The surface that this minibinder covers on cytidine deaminase is built mainly from strands and their adjoining loops, together with the start of the target chain. It mixes nonpolar side chains with exposed backbone groups and a few charges. The binder is a helical protein of 75 residues, which meets this surface through its second and third helices and the nearby loops.

Target sequence: MLCRKAEEALENAYCPYSKYRVGAAVMTGSGKVYTGCNIENSSYGASNCGERTAVFNAVSSGERNLTAIAVFTDIGNPPPFPCGICRQVLSEFCGGDTPVIVFDGEKSVYNLTLEELLPYSFELKSES

Starting binder sequence: GKERIIRELRDLAEELGDDKVQTAARAFASMIRQGIDFDTEATLEQFFEPEDMDYYREPYDKLKEMAERYLRMRQ

Co-folded model of the target and the binder:
């Protein structure tokens, strides 16, 4: 269900510049799922990745603890590994052992933990 | 205590080597370690599709038993 929801979210992607669609889903402890897709901007700093969109939907709905993450692209090559900024955003709301599933339309699947993506979180954030 | 349940979850994932089982076990272990409250069946439903359950019945039930054991211990 989580991975299927990430696939479905991709359909709403706004990516006229890269043409690289990403859908994402994040789960909470209640099993509730929030989704997002990438939303690009002609100014790259204003673009928002799919997983960051999903996290912001969850947090703006009152969630604080995310328990699993799925990220999907329908193209494949490259797989949709979260970028450094998105890894940092995830670390704000997830423990390091949180599963992160990265998969694509070429049937590649990577089962990772957040810690495997971001072994050294930015320490100013970790004071909380 | 909870560290034993976390170890059992990790061992199940390694024993079977299946991606869905590993992901579900990691989700439960993370929630248990962080003290996050959870709904066991709602969590499992995100990783296992109904059409796959003939294949996953046994590991699904094991994951459920481990998660429920933690929730009982917490009370």
């Amino acid at each position: 269900m989580l991975c299927r929801k990430a696939e479905e979210a991709l359909e709403n992607a706004y990516c006229p510049y890269s043409k690289y669609r990403v859908g994402a889903a994040v789960m909470t402890g209640s099993g509730k799922v929030y989704t997002g897709c990438n939303i690009e901007n002609s100014s790259y700093g204003a673009s928002n990745c799919g997983e960051r969109t999903a996290v912001f939907n969850a947090v703006s709905s009152g969630e604080r603890n995310l328990t699993a993450i799925a990220v999907f692209t329908d193209i494949g090559n490259p797989p949709p590994f979260p970028c450094g900024i998105c890894r940092q955003v995830l670390s704000e709301f997830c423990g390091g052992d949180t599963p992160v599933i990265v998969f694509d339309g070429e049937k590649s699947v990577y089962n990772l933990t957040l810690e495997e993506l971001l072994p050294y979180s930015f320490e100013l954030k970790s004071e909380s | 205590g909870k560290e034993r349940i976390i170890r059992e979850l990790r061992d199940l994932a390694e024993e079977l080597g299946d991606d869905k089982v590993q992901t579900a076990a990691r989700a439960f272990a993370s929630m248990i370690r962080q003290g996050i409250d959870f709904d066991t069946e709602a969590t499992l439903e995100q990783f296992f599709e109904p059409e796959d359950m003939d294949y996953y019945r046994e590991p699904y039930d094991k994951l459920k038993e481990m998660a429920e054991r933690y929730l009982r211990m917490r009370q």

Each candidate makes one swap in the incumbent, the best design so far, and is judged against it. All structures and outcomes here are computed predictions, and none has been confirmed by experiment.

## Candidate 1: S30K

What happens to predicted binding with S30K is that it goes down. Binder Ser30, on helix 2, hydrogen-bonds to target Asp97. Lysine forms a salt bridge there and also reaches target Thr67 and Thr98, but binder Ala27 loses contact with target Pro99, and binder Asp39 with target Ser30. The longer side chain may gain its charge pair at the expense of the wider fit, and serine stays.

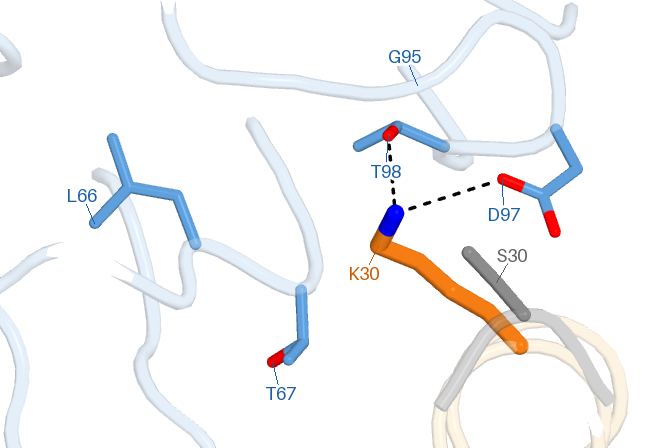
S30K near target Thr67, Asp97 and Thr98, with the old side chain gray, the new one orange and the target's residues blue. The close-ups each come from a single predicted structure, whose polar contacts are dashed; only those that persist from model to model count as bonds in the text.

## Candidate 2: A42Y

There is reason to expect that A42Y makes binding much weaker. Binder Ala42, on helix 3, only grazes target Ser30 and Gly31. With tyrosine, the binder cannot be placed reliably, so there are no new contacts to read. A likely explanation is that an aromatic ring has no room so close to this target loop.

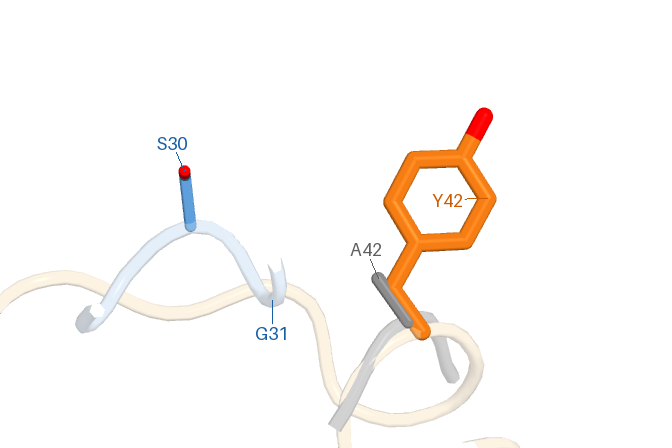
A42Y beside target Ser30 and Gly31.

## Candidate 3: T23W

Variant T23W has higher predicted affinity than the incumbent and takes its place. Binder Thr23, on helix 2, rests against target Pro99 and Ile101 and hydrogen-bonds to Asn111. Tryptophan gives up Pro99, keeps a hydrogen bond to Asn111, and lies across Cys3, Ile101, Val109 and Asn111. Broader packing could help, but so could removing threonine, whose branching near the backbone suits helices poorly. This swap alone cannot separate the two.

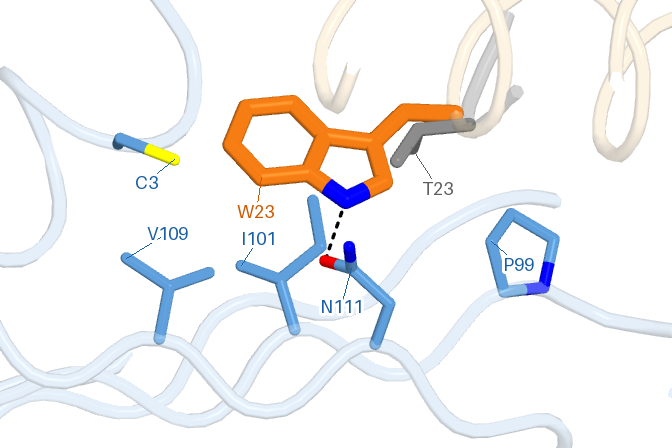
T23W among target Cys3, Pro99, Ile101, Val109 and Asn111.

## Candidate 4: I36Y

The modelled interface after I36Y is plausibly less stable. Binder Ile36, in the loop between helices 2 and 3, leans on target Asn65 and Thr67. Tyrosine touches the same pair, and binder Ser30 even gains a hydrogen bond to target Thr98. The contacts do not explain the decline, and the incumbent keeps isoleucine.

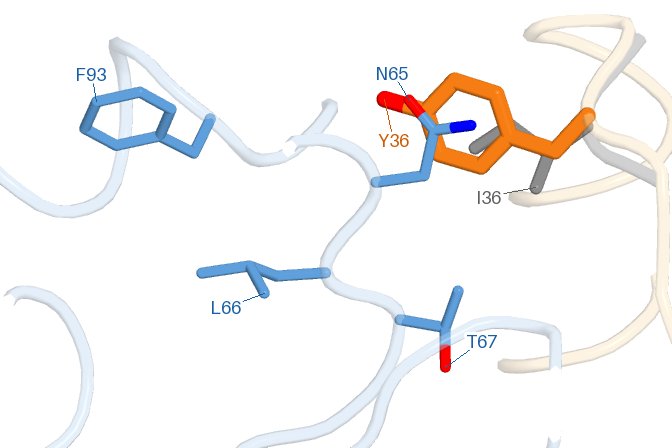
I36Y with target Asn65, Leu66, Thr67 and Phe93.

## Candidate 5: Q46M

According to the structural model, Q46M decreases binding. Binder Gln46, on helix 3, pairs its backbone with that of target Met1 and Leu2, touches Met1, Met27 and Val33, and hydrogen-bonds through its side chain to the backbone of Gly31. Methionine keeps the backbone pairing and packs more widely, but loses the Gly31 bond. Extra nonpolar contact apparently cannot make up for the missing amide.

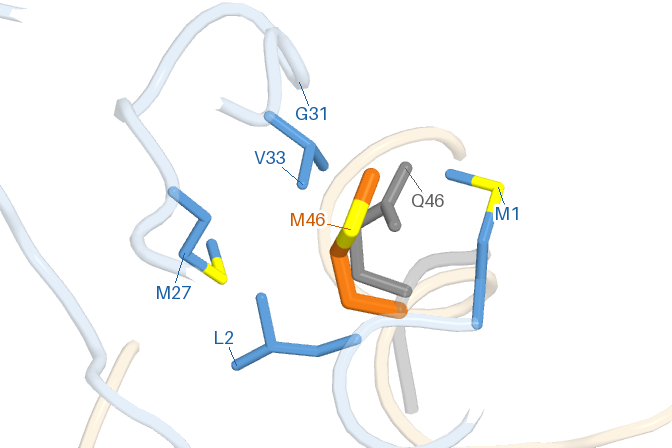
Q46M among target Met1, Leu2, Met27, Gly31 and Val33.

## Candidate 6: Q46H

With Q46H, predicted binding goes down sharply. Histidine retains the hydrogen bond to target Gly31, so that bond alone is not enough. The backbone pairing with target Met1 disappears, and binder Ile36 comes away from target Thr67. The rigid ring may be too bulky to let the two backbones settle together.

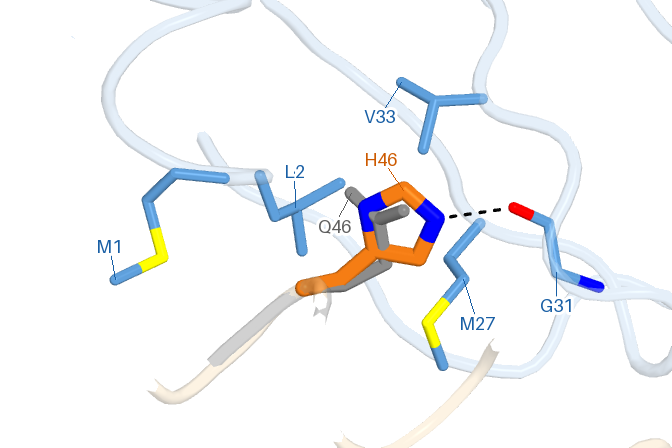
Q46H beside target Met1, Leu2, Met27, Gly31 and Val33.

## Candidate 7: Q46N

There is reason to expect that Q46N makes binding stronger. Asparagine, one methylene shorter than glutamine, preserves the hydrogen bonds to target Met1, Leu2 and Gly31. Its own packing narrows to target Met27, which binder Thr43 now touches too. Taken together, the swaps at this position suggest that a compact amide lets helix 3 sit closely while satisfying the target backbone. Asn46 joins Trp23 in the incumbent.

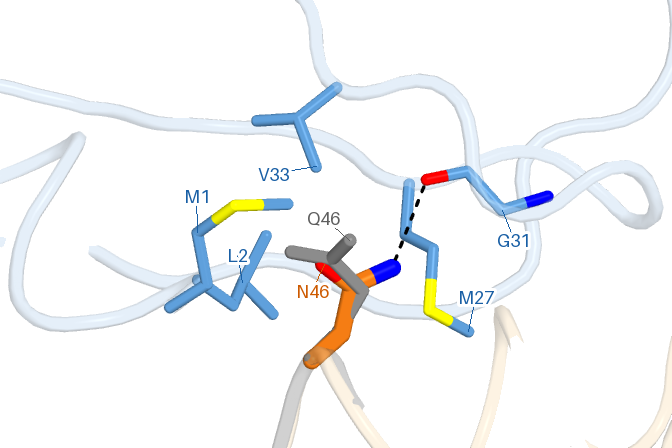
Q46N with target Met1, Leu2, Met27, Gly31 and Val33.

## Candidate 8: W23S

For variant W23S, predicted affinity is similar to the incumbent's. Serine keeps the contact with target Ile101 and the hydrogen bond to Asn111, while giving up Cys3 and Val109. Tryptophan's broad packing therefore looks dispensable in this background, and its earlier advantage may owe more to the removal of threonine. With nothing gained, the binder retains Trp23.

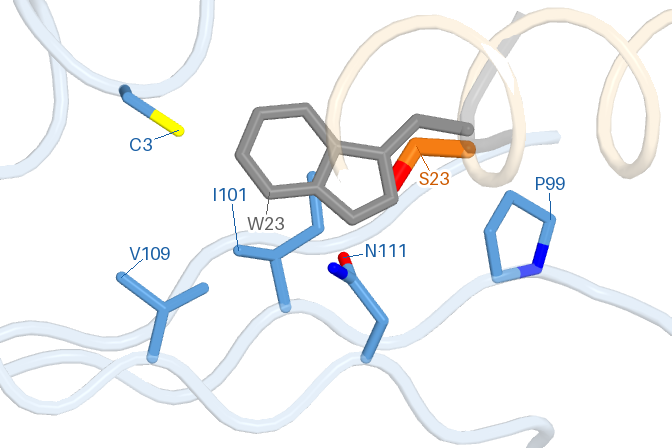
W23S among target Cys3, Pro99, Ile101, Val109 and Asn111.

## Candidate 9: D19M

After D19M, the computed interface is plausibly less stable. In the incumbent, Asp19 on helix 2 only brushes target Val109 and Asn111. Methionine settles against Val109, but binder Trp23 loses its packing with target Asn111, and binder Arg26 with target Thr113. The new hydrophobic contact seems to come at the cost of neighbours along the same helix face.

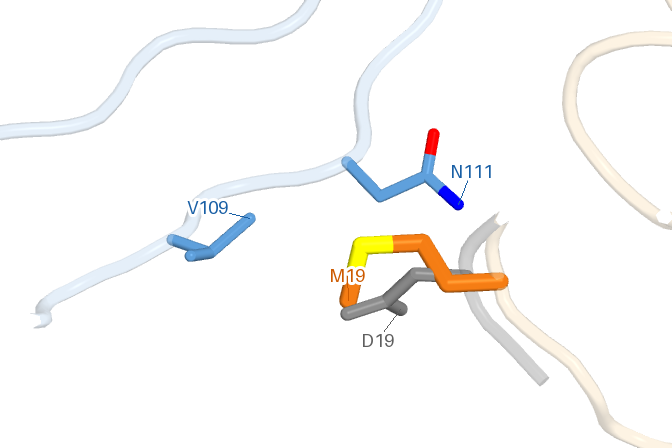
D19M near target Val109 and Asn111.

## Candidate 10: E49D

According to the structural model, E49D leaves binding essentially unaffected. Binder Glu49, in the loop after helix 3, forms a salt bridge with target Arg4 and a hydrogen bond to the backbone of Met1. The shorter aspartate keeps only the salt bridge, and binder Thr43 loses touch with target Met27. Charge may matter more than reach here. Glutamate stays.

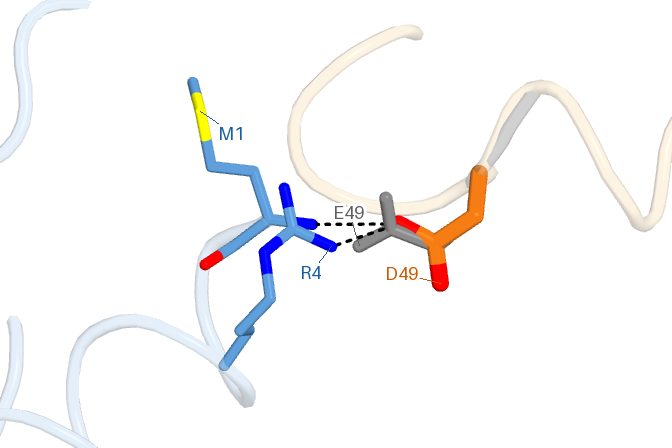
E49D beside target Met1 and Arg4.

## Candidate 11: E45F

What happens to predicted binding with E45F is that it stays put. Binder Glu45, on helix 3, hardly meets target Met1, whereas phenylalanine lies against it. Aromatic rings often pair well with methionine, but a contact at the very tip of the target chain may be too exposed to add much. The swap is not carried forward.

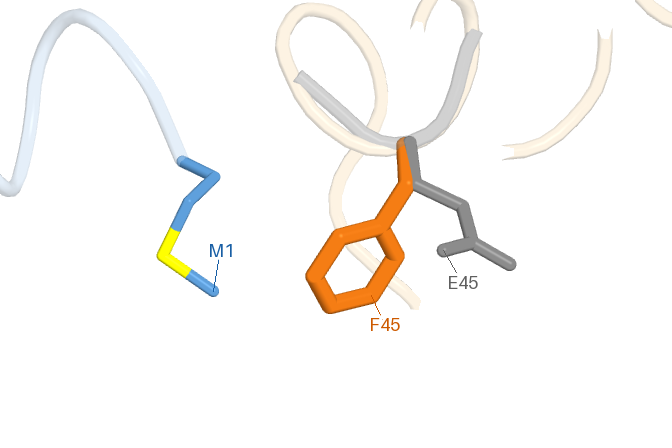
E45F next to target Met1.

## Candidate 12: D39A

D39A can be expected to make binding far weaker. Binder Asp39, in the loop before helix 3, makes a backbone-to-backbone hydrogen bond with target Gly29 and rests on target Ser30. Alanine could in principle make the same bond, yet the variant yields no trustworthy arrangement of the complex. Aspartate often stabilizes turns and helix starts, so it may be shaping the binder's own loop.

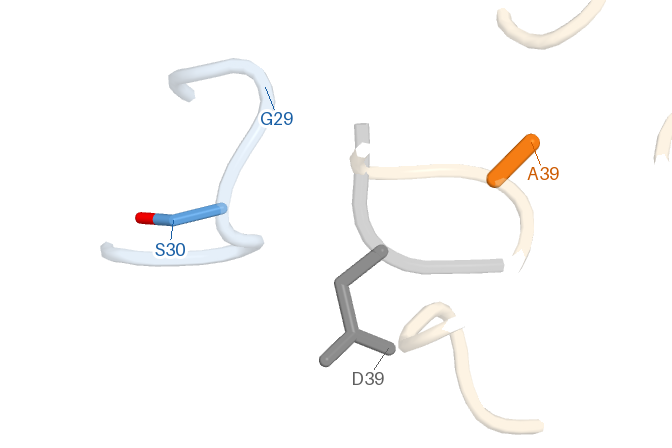
D39A, laid onto the earlier design's pose, beside target Gly29 and Ser30.

## Candidate 13: R26Y

Variant R26Y is about level with the incumbent in predicted affinity. Binder Arg26, on helix 2, stretches over target Pro99 and Thr113 and hydrogen-bonds to Asn111. Tyrosine keeps only the Pro99 contact, and binder Gln22 also loses its hydrogen bond to target Asn111. Covering the proline may be the useful part of this position's role. Arginine remains.

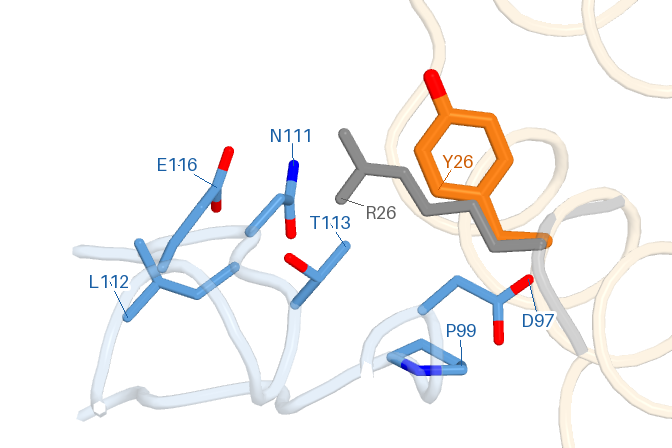
R26Y near target Asp97, Pro99, Asn111 and Thr113.

## Candidate 14: Q22L

The modelled interface after Q22L is plausibly more stable. Binder Gln22, on helix 2, both touches and hydrogen-bonds to target Asn111, and leucine keeps just the packing. An exposed hydrogen bond competes with water and may be worth little, while leucine favors helices and is easier to bury. Leu22 enters the incumbent.

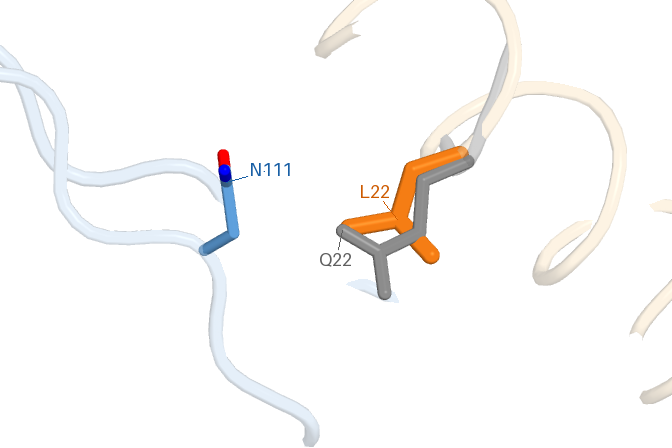
Q22L beside target Asn111.

## Candidate 15: I36N

The structural model indicates that I36N decreases binding. Where binder Ile36 lies against target Asn65 and Thr67, asparagine makes only faint contact with Asn65. Binder Ser30 again gains a hydrogen bond to target Thr98 without offsetting the loss. Since tyrosine also falls short, this loop position seems to prefer a medium-sized aliphatic side chain.

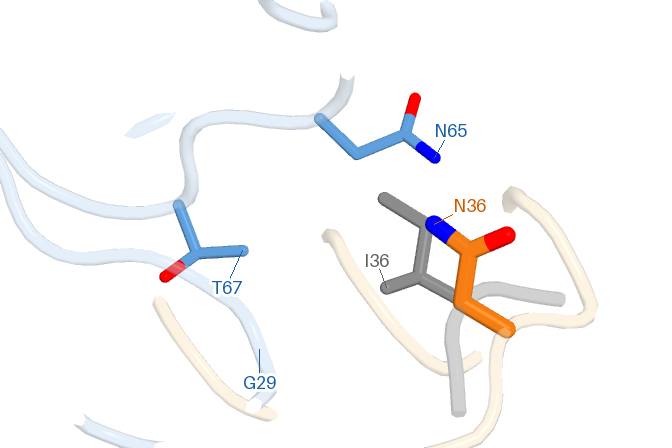
I36N near target Gly29, Asn65 and Thr67.

## Candidate 16: M31A

With M31A, predicted binding goes up. Binder Met31, on helix 2, presses on target Thr67, which alanine scarcely reaches. Binder Ala29 now meets target Asp97, and binder Ser30 moves its hydrogen bond from Asp97 to Thr98. Packing is lost between binder Trp23 and target Asn111, and between binder Ile36 and target Thr67. Removing bulk may let helix 2 settle better against the target loop. The incumbent takes Ala31.

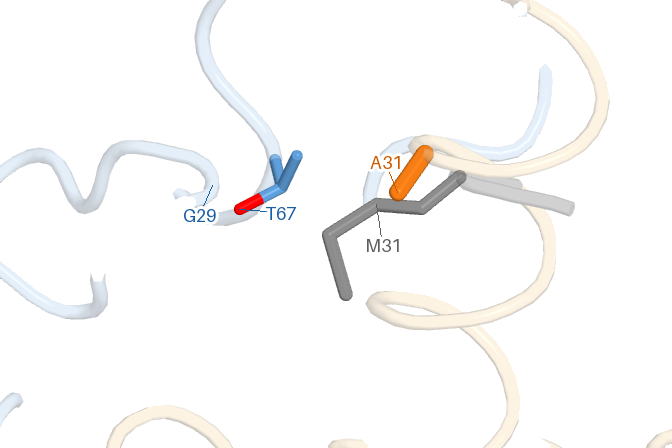
M31A with target Gly29 and Thr67.

## Candidate 17: F47N

There is reason to expect much weaker binding with F47N. Binder Phe47, on helix 3, sits on a nonpolar patch formed by target Leu2, Met27 and Ala68, where the small, polar asparagine makes no lasting contact. Binder Ala29 and Ser30 also lose their packing with target Asp97, as does binder Gln34 with target Gly95. The ring probably acts as an anchor that helps seat both helices.

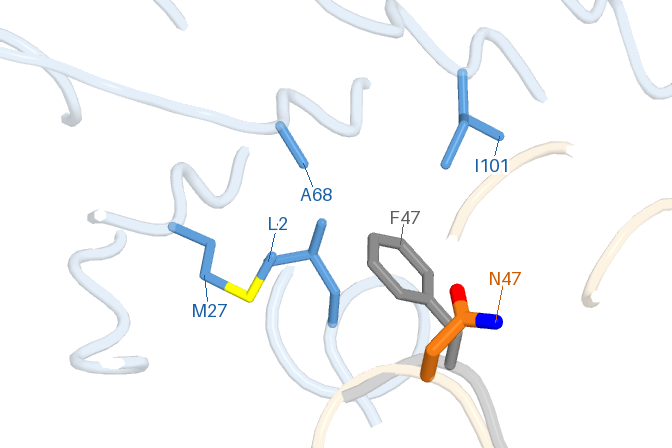
F47N among target Leu2, Met27, Ala68 and Ile101.

## What this surface asks of a binder

The best design of the series carries Q22L/T23W/M31A/Q46N. It is predicted to bind far better than the starting design, and its interface is modelled with confidence.

Final binder sequence: GKERIIRELRDLAEELGDDKVLWAARAFASAIRQGIDFDTEATLENFFEPEDMDYYREPYDKLKEMAERYLRMRQ

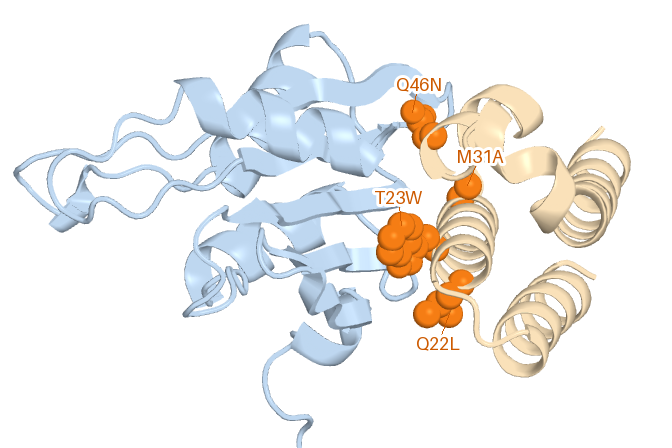
The whole final complex, with the target pale blue, the binder pale orange and the side chains that differ from the start as orange spheres.

On binder helix 3, the predictions favor a large hydrophobic side chain, Phe47, over target Leu2, Met27 and Ala68, and a short amide, Asn46, where the binder bonds to the backbone of target Met1, Leu2 and Gly31. In the binder's loops they favor Asp39 beside target Gly29 and the aliphatic Ile36 beside target Asn65, while either acidic residue serves at position 49, opposite target Arg4.

On binder helix 2, they favor leucine at 22 against target Asn111 and small residues at 30 and 31, near target Asp97 and Thr67. Position 23 accepts tryptophan or serine, and position 26 arginine or tyrosine.

The changes to avoid in the binder are tyrosine at 42, methionine or histidine at 46, lysine at 30, methionine at 19, and the loss of Ile36, Asp39 or Phe47. Added contacts alone are a poor guide on this surface, where the predictions appear to favor side chains that let both helices sit well together.